# Designing a minibinder against a restriction-modification specificity protein

The target is a bacterial protein containing a type I restriction-modification DNA specificity domain. The site is mostly helical, with hydrophobic residues bordered by charged and polar ones.

Target sequence: MAFETLYSKAGEGGTPTTSNTEFYDNGSIPFIKIDDLSNKYLSANKDYITELGLKKSSAWLIPTHSIIYSNGATIGAISINKYPVCTKQGILGIVPNTNIDVEFLYYFMQSSYFQKEVERVVTEGTMKTAYLKDINHIKCPIPDLDRQKEISHLLSVLSLKEDVERQLLQKYQIQKQYLLRKMFI

Starting binder, 69 residues: MKKYTRKEKEKAIKYIIKTKDEKLGNASKELIKALDNFLKNNPDVFDLFYELALDKLGLKEEDVDKYLN

Predicted structure:
Amino acid sequence: MAFETLYSKAGEGGTPTTSNTEFYDNGSIPFIKIDDLSNKYLSANKDYITELGLKKSSAWLIPTHSIIYSNGATIGAISINKYPVCTKQGILGIVPNTNIDVEFLYYFMQSSYFQKEVERVVTEGTMKTAYLKDINHIKCPIPDLDRQKEISHLLSVLSLKEDVERQLLQKYQIQKQYLLRKMFI
Amino acid sequence: MKKYTRKEKEKAIKYIIKTKDEKLGNASKELIKALDNFLKNNPDVFDLFYELALDKLGLKEEDVDKYLN
Repeated sequence: MAFETLYSKAGEGGTPTTSNTEFYDNGSIPFIKIDDLSNKYLSANKDYITELGLKKSSAWLIPTHSIIYSNGATIGAISINKYPVCTKQGILGIVPNTNIDVEFLYYFMQSSYFQKEVERVVTEGTMKTAYLKDINHIKCPIPDLDRQKEISHLLSVLSLKEDVERQLLQKYQIQKQYLLRKMFI
Repeated sequence: MKKYTRKEKEKAIKYIIKTKDEKLGNASKELIKALDNFLKNNPDVFDLFYELALDKLGLKEEDVDKYLN
């Protein structure tokens, strides 16, 4: 299936004119930047825009349970939103179709296969960009929804074990550095 | 360059799960059981799952030899 068949709506966001404080002050609409795309699910918001900022820009409100994907600067940074959000330019919102599990799509878009296909369509310039029009043609071997859900469940359980092991290793390395410092000071 | 059989890939994934989780208790046994049930019921999608699982673990196919003995 081509990537464009997996979603009902997709597109980059937009940044309201930054010098106009009416687009930002007291804003209640989450505004997502690259640094927000570190977790599987978006966490607490740092930035907001107003409804006027939304109306007067290329920004659009991405519905809950969509893919938020960086197609510029740091190509491939990806999260899922739990509430409606807007994004800056260079960050795609991708609203999956009802036959597409958003968590499966999240894992699939991080695969070596998908990353390699995205790299093949990167446009060189001042900043590397993978445009949606080119991403849309990527062939995606997507199973039926039930299999998508089973695969995403297994991958989620596997990721949880990796995260726990990583946290334990970090704690050990911090404790080791603390002990070594005490021994040599 | 080496291609692995489905049984070899299955063995490697289960061994990696077992080894990584020995310090964390019984969670590896439940994950292996869930994997066995999935593979029994969905043999056609194993290669897709295998690729996604290796990517999530940060492993390349060349690393798999370590787990096949």

All structures and outcomes here are computed predictions, plausible but never checked by measurement. Substituted residues always belong to the binder.

## The binder's third helix

The starting design has no reliable pose, so D55 has no known partner. Would the D55S variant outcompete it for the target? Yes, plausibly it would, and it becomes the running best. S55 hydrogen-bonds to the backbone of target S112, suggesting that a small, neutral hydroxyl suits this spot better than a carboxylate.

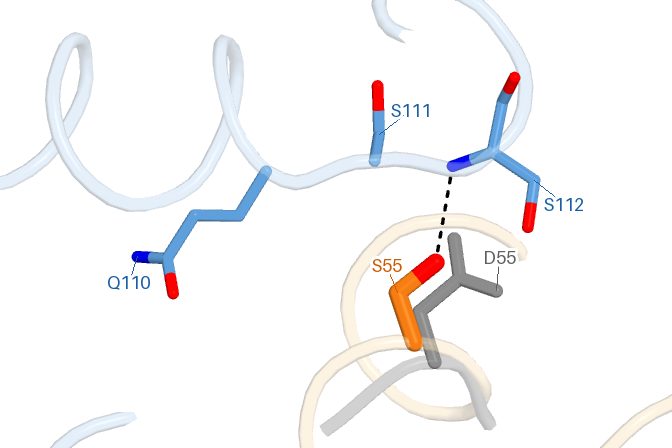
D55S beside target Q110, S111 and S112, with the old side chain gray, the new one orange and target residues blue. Only one of the repeated predictions is pictured each time, with dashes for its possible hydrogen bonds; the text goes by what most predictions agree on, which may be fewer bonds.

Binder F49 rests on target I151, L154 and L155, while E51 hydrogen-bonds to the backbone of target S112 and Y113. What does F49L/E51K do to complex formation? It is predicted to be strongly disfavoured, and no dependable pose remains. The smaller hydrophobe or the reversed charge could be responsible.

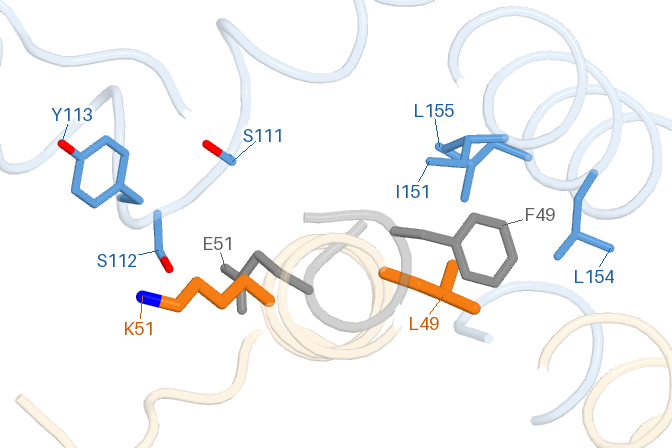
F49L/E51K with target S112, Y113, I151, L154 and L155.

Would S55Q, replacing the serine bonded to target S112, compromise the binder's hold? Yes, it likely would. The model can no longer place the binder with confidence. Glutamine, like aspartate, is larger than serine, so room near the target backbone may be limited.

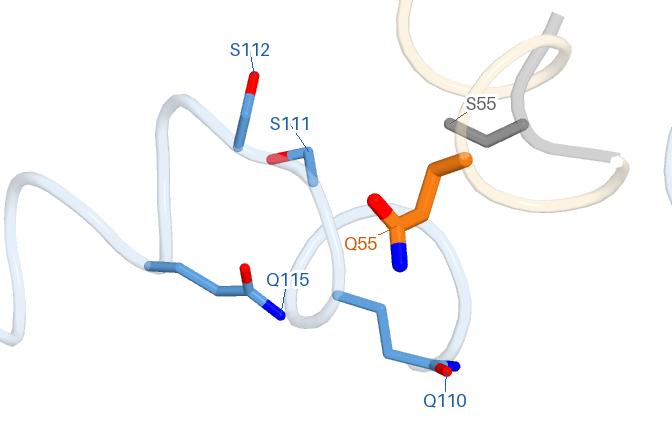
S55Q near target Q110, S111, S112 and Q115.

Binder L57 lies against target L158. Does L57K leave binding intact? No, it is predicted to impair binding severely. The pose becomes uncertain, perhaps because a charged side chain is a poor cover for the target's leucine.

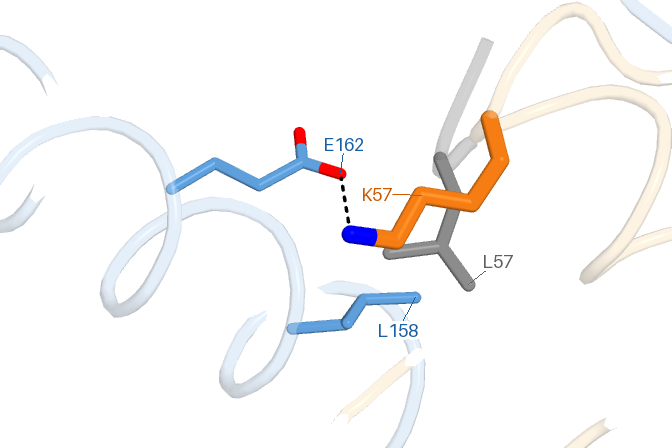
L57K with target L158 and E162.

## The binder's 42–45 loop and neighbouring helices

Binder N42 touches target R147, while K56 lies on Y107 and hydrogen-bonds to S159. Is binding preserved in the N42Y/K56R variant? It is predicted to be preserved and improved, and both substitutions carry forward. Y42 spans target R147 and E150. R56 keeps the Y107 contact and S159 bond, adding a hydrogen bond to Q110 and a salt bridge with E162, although binder E51 loses its backbone bonds. The broad ring and the branching guanidinium may both help.

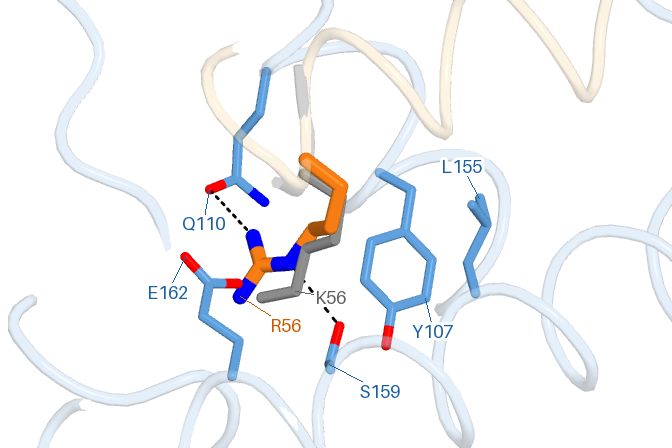
K56R among target Y107, Q110, L155, S159 and E162.

Binder D44 packs against target R147 and forms a salt bridge with it. How does D44E affect affinity? Predicted affinity decreases. The salt bridge survives but the packing does not, so the shorter acid probably fits more snugly.

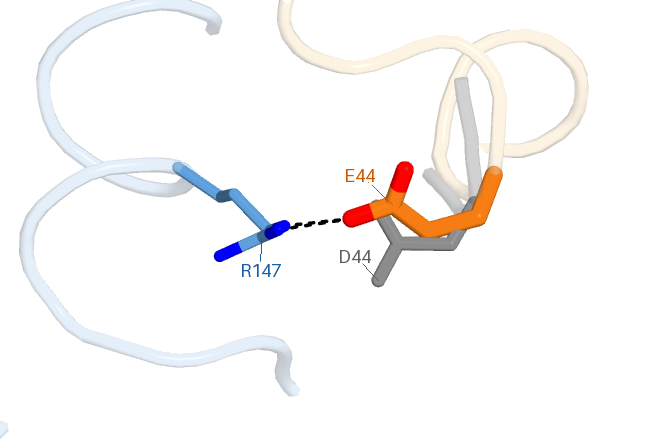
D44E beside target R147.

Binder L31 touches target V157 and L158, Y42 touches R147 and E150, and V45 sits among P143, R147 and I151. Would L31F/Y42Q/V45F outcompete the running best? No, it would plausibly lose by a wide margin. F31 adds target L154, but Q42 gives up E150, F45 gives up I151, and binder D44 loses its salt bridge. A disturbed loop may be the cause, though no single substitution can be blamed.

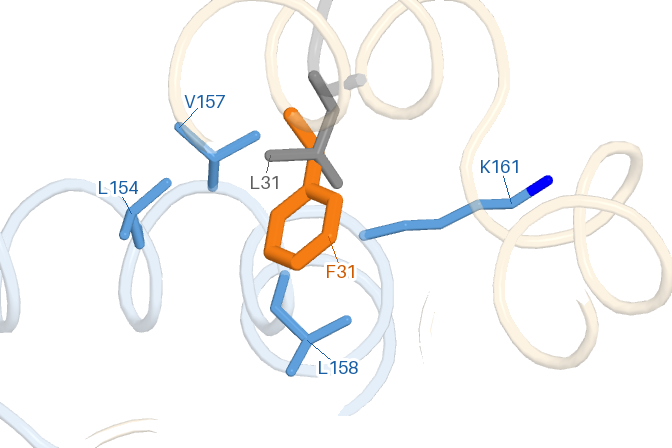
L31F with target L154, V157, L158 and K161.

Binder L52 nestles against target F104, F108 and L155. What does L52M do to complex formation? It is predicted to leave it essentially unaffected, so leucine stays. M52 also reaches target Y107 and I151, and binder E51 regains its bond to the Y113 backbone. Extra contacts need not mean a better design.

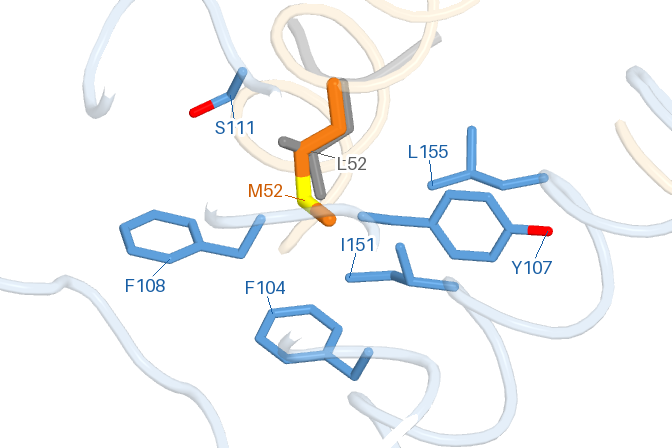
L52M among target F104, Y107, F108, I151 and L155.

Binder Y42 and D44 both meet target R147, Y42 also meets E150, and L48 touches F104, P143 and I151. Would Y42E/D44Q/L48W compromise the hold? Yes, likely by a great deal. The binder shifts: E42 moves to target P143, Q44 has no lasting partner, and W48 lies on F104, F108 and S111. Losing the grip on R147 could explain this, as could the bulk of tryptophan.

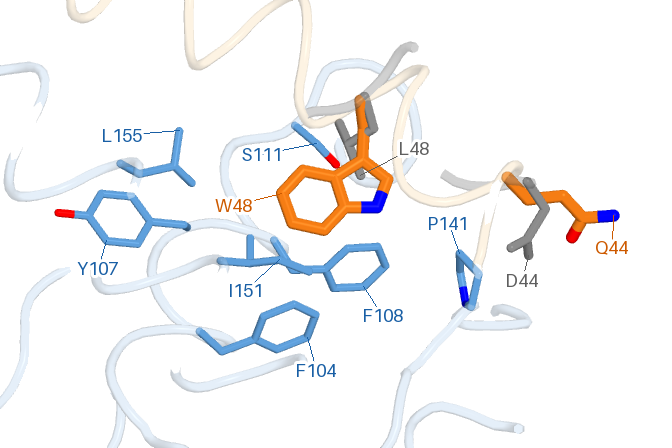
L48W and D44Q, with the old binder overlaid on the new pose, and target F104, Y107, F108, S111 and I151.

Binder F38 covers target E150, I151 and L154. Does F38I leave binding intact? Yes, predicted binding is essentially untouched, and the running best keeps phenylalanine. I38 retains only E150, and binder D44 loses its salt bridge. However, binder L31 and A34 now reach target L154, which may compensate.

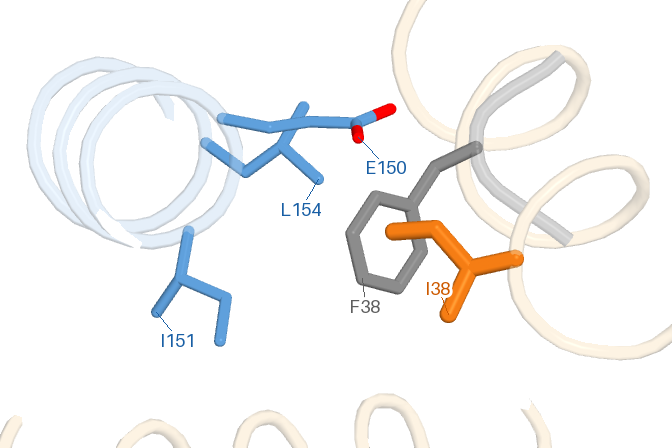
F38I with target E150, I151 and L154.

Is binding preserved when Y42I replaces the ring lying across target R147 and E150? No, it is predicted to be reduced. I42 touches the same residues, so the contacts alone do not explain the loss. A flat ring may cover those long side chains better.

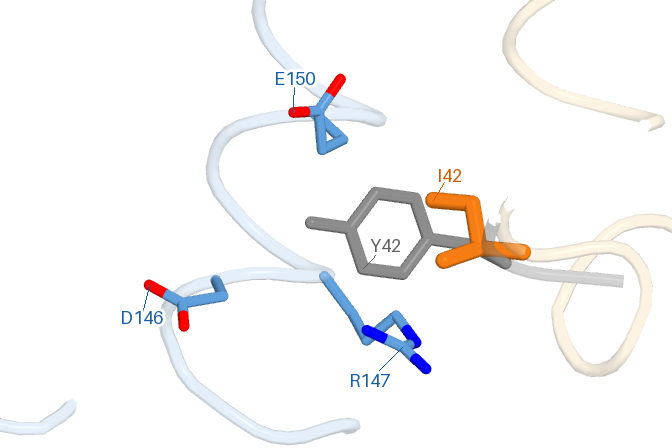
Y42I near target D146, R147 and E150.

## The target's 147–162 stretch

Binder I17 grazes target L158, A53 grazes L155 and L158, and L57 rests on L158. How does I17G/A53W/L57F affect affinity? Predicted affinity increases, and all three substitutions carry forward. G17 makes no steady contact, W53 covers target L154 and L155, and F57 stays on L158, which binder D21 and L24 now also reach. The larger rings probably bury this leucine-rich surface more fully, but their contributions cannot be separated from that of the glycine.

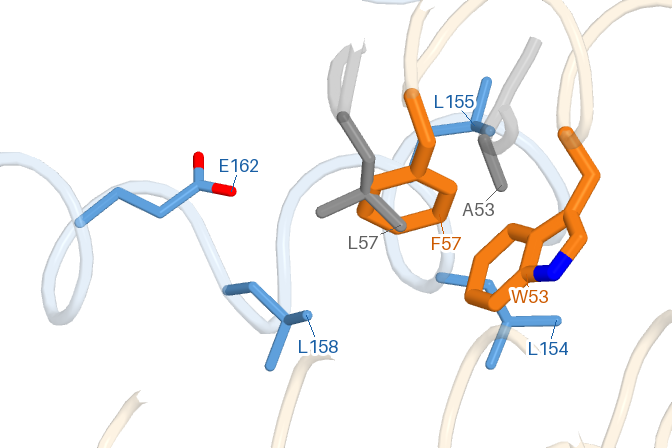
A53W and L57F with target L154, L155, L158 and E162.

Binder Y42 still spans target R147 and E150. Would the Y42L variant outcompete the running best? No, it would plausibly lose badly. L42 keeps only R147, binder W53 slips off target L154, and R56 loses its salt bridge with E162. Together with the isoleucine trial, this suggests that hydrophobicity alone cannot replace tyrosine.

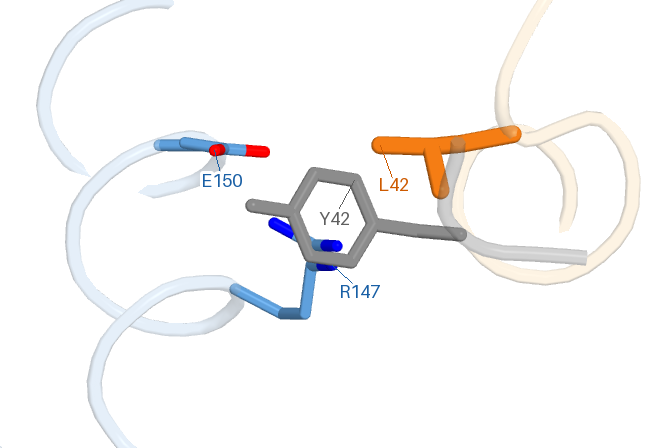
Y42L beside target R147 and E150.

Binder N26 touches target K161, and L52 sits on F104, F108 and L155. What does N26D/L52I do to complex formation? It is predicted to be strongly disfavoured. The pose shifts, and D26 finds no steady partner despite carrying a charge opposite to lysine's. I52 keeps the leucine's contacts and adds target Y107, but binder D21 and L24 leave L158. Either the new charge or isoleucine's branching near the backbone might unsettle the fit.

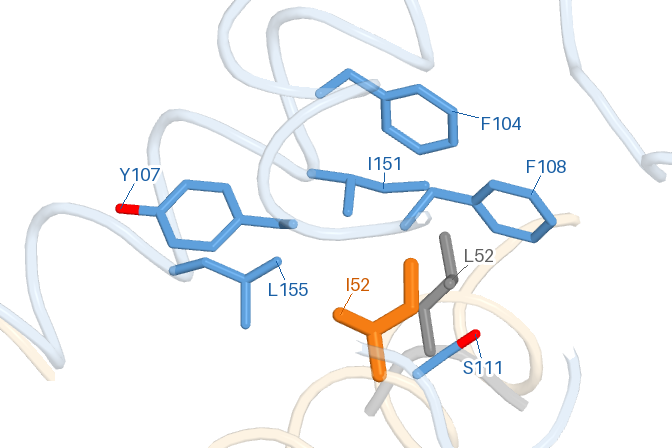
L52I among target F104, Y107, F108, I151 and L155.

Binder A27 lies in a loop and has no lasting contact with the target. Would A27R compromise the hold? That is unlikely: the hold would probably tighten, and the substitution is kept. R27 makes no steady contact either, but its neighbour N26 gains a hydrogen bond to target K161. Any benefit seems indirect, perhaps through the shape of the loop.

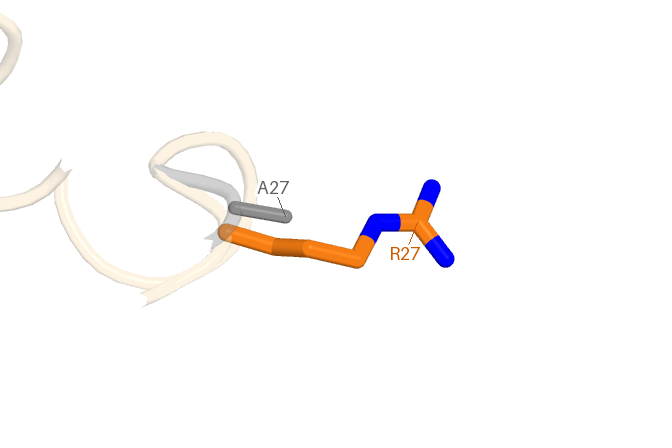
A27R, with no target residue close enough to be drawn.

## What the target wants from a binder

The best design overall carries I17G/A27R/N42Y/A53W/D55S/K56R/L57F. It has a confidently modelled interface and is predicted to bind far better than the start.

Final sequence: MKKYTRKEKEKAIKYIGKTKDEKLGNRSKELIKALDNFLKNYPDVFDLFYELWLSRFGLKEEDVDKYLN

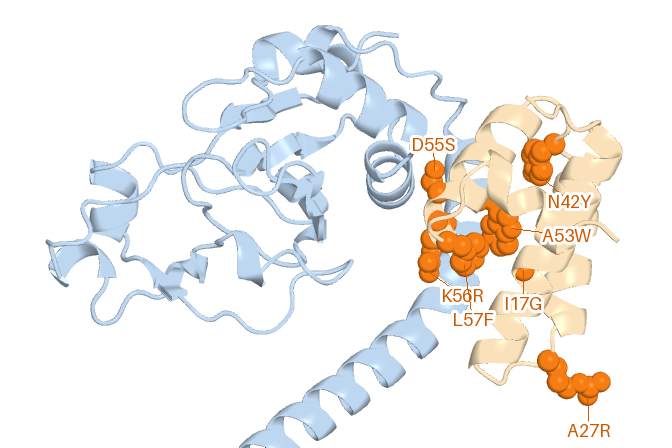
The final complex, with the target pale blue, the binder pale orange and side chains that differ from the start as orange spheres.

The predictions favor a hydrophobic core over target F104, F108, I151, L154, L155 and L158. Binder V45, L48, F49, L52, W53 and F57 supply much of it, helped by L24, L35 and F38. Methionine at 52 and isoleucine at 38 are each tolerated, without gain.

Around that core, they favor closely fitted polar groups on the binder: a small serine at 55 against target S112, tyrosine at 42 across R147 and E150, and a short acid at 44 paired with R147. The best design also has R56 reaching target S159 and E162, E51 bonded to the Y113 backbone, and N26 bonded to K161, supported perhaps by R27.

The predictions argue against aspartate or glutamine at binder position 55, lysine at 57, glutamate at 44, and leucine or isoleucine at 42. Substitutions that lost only in combination, such as L48W, V45F and L52I, call for caution but remain untested alone.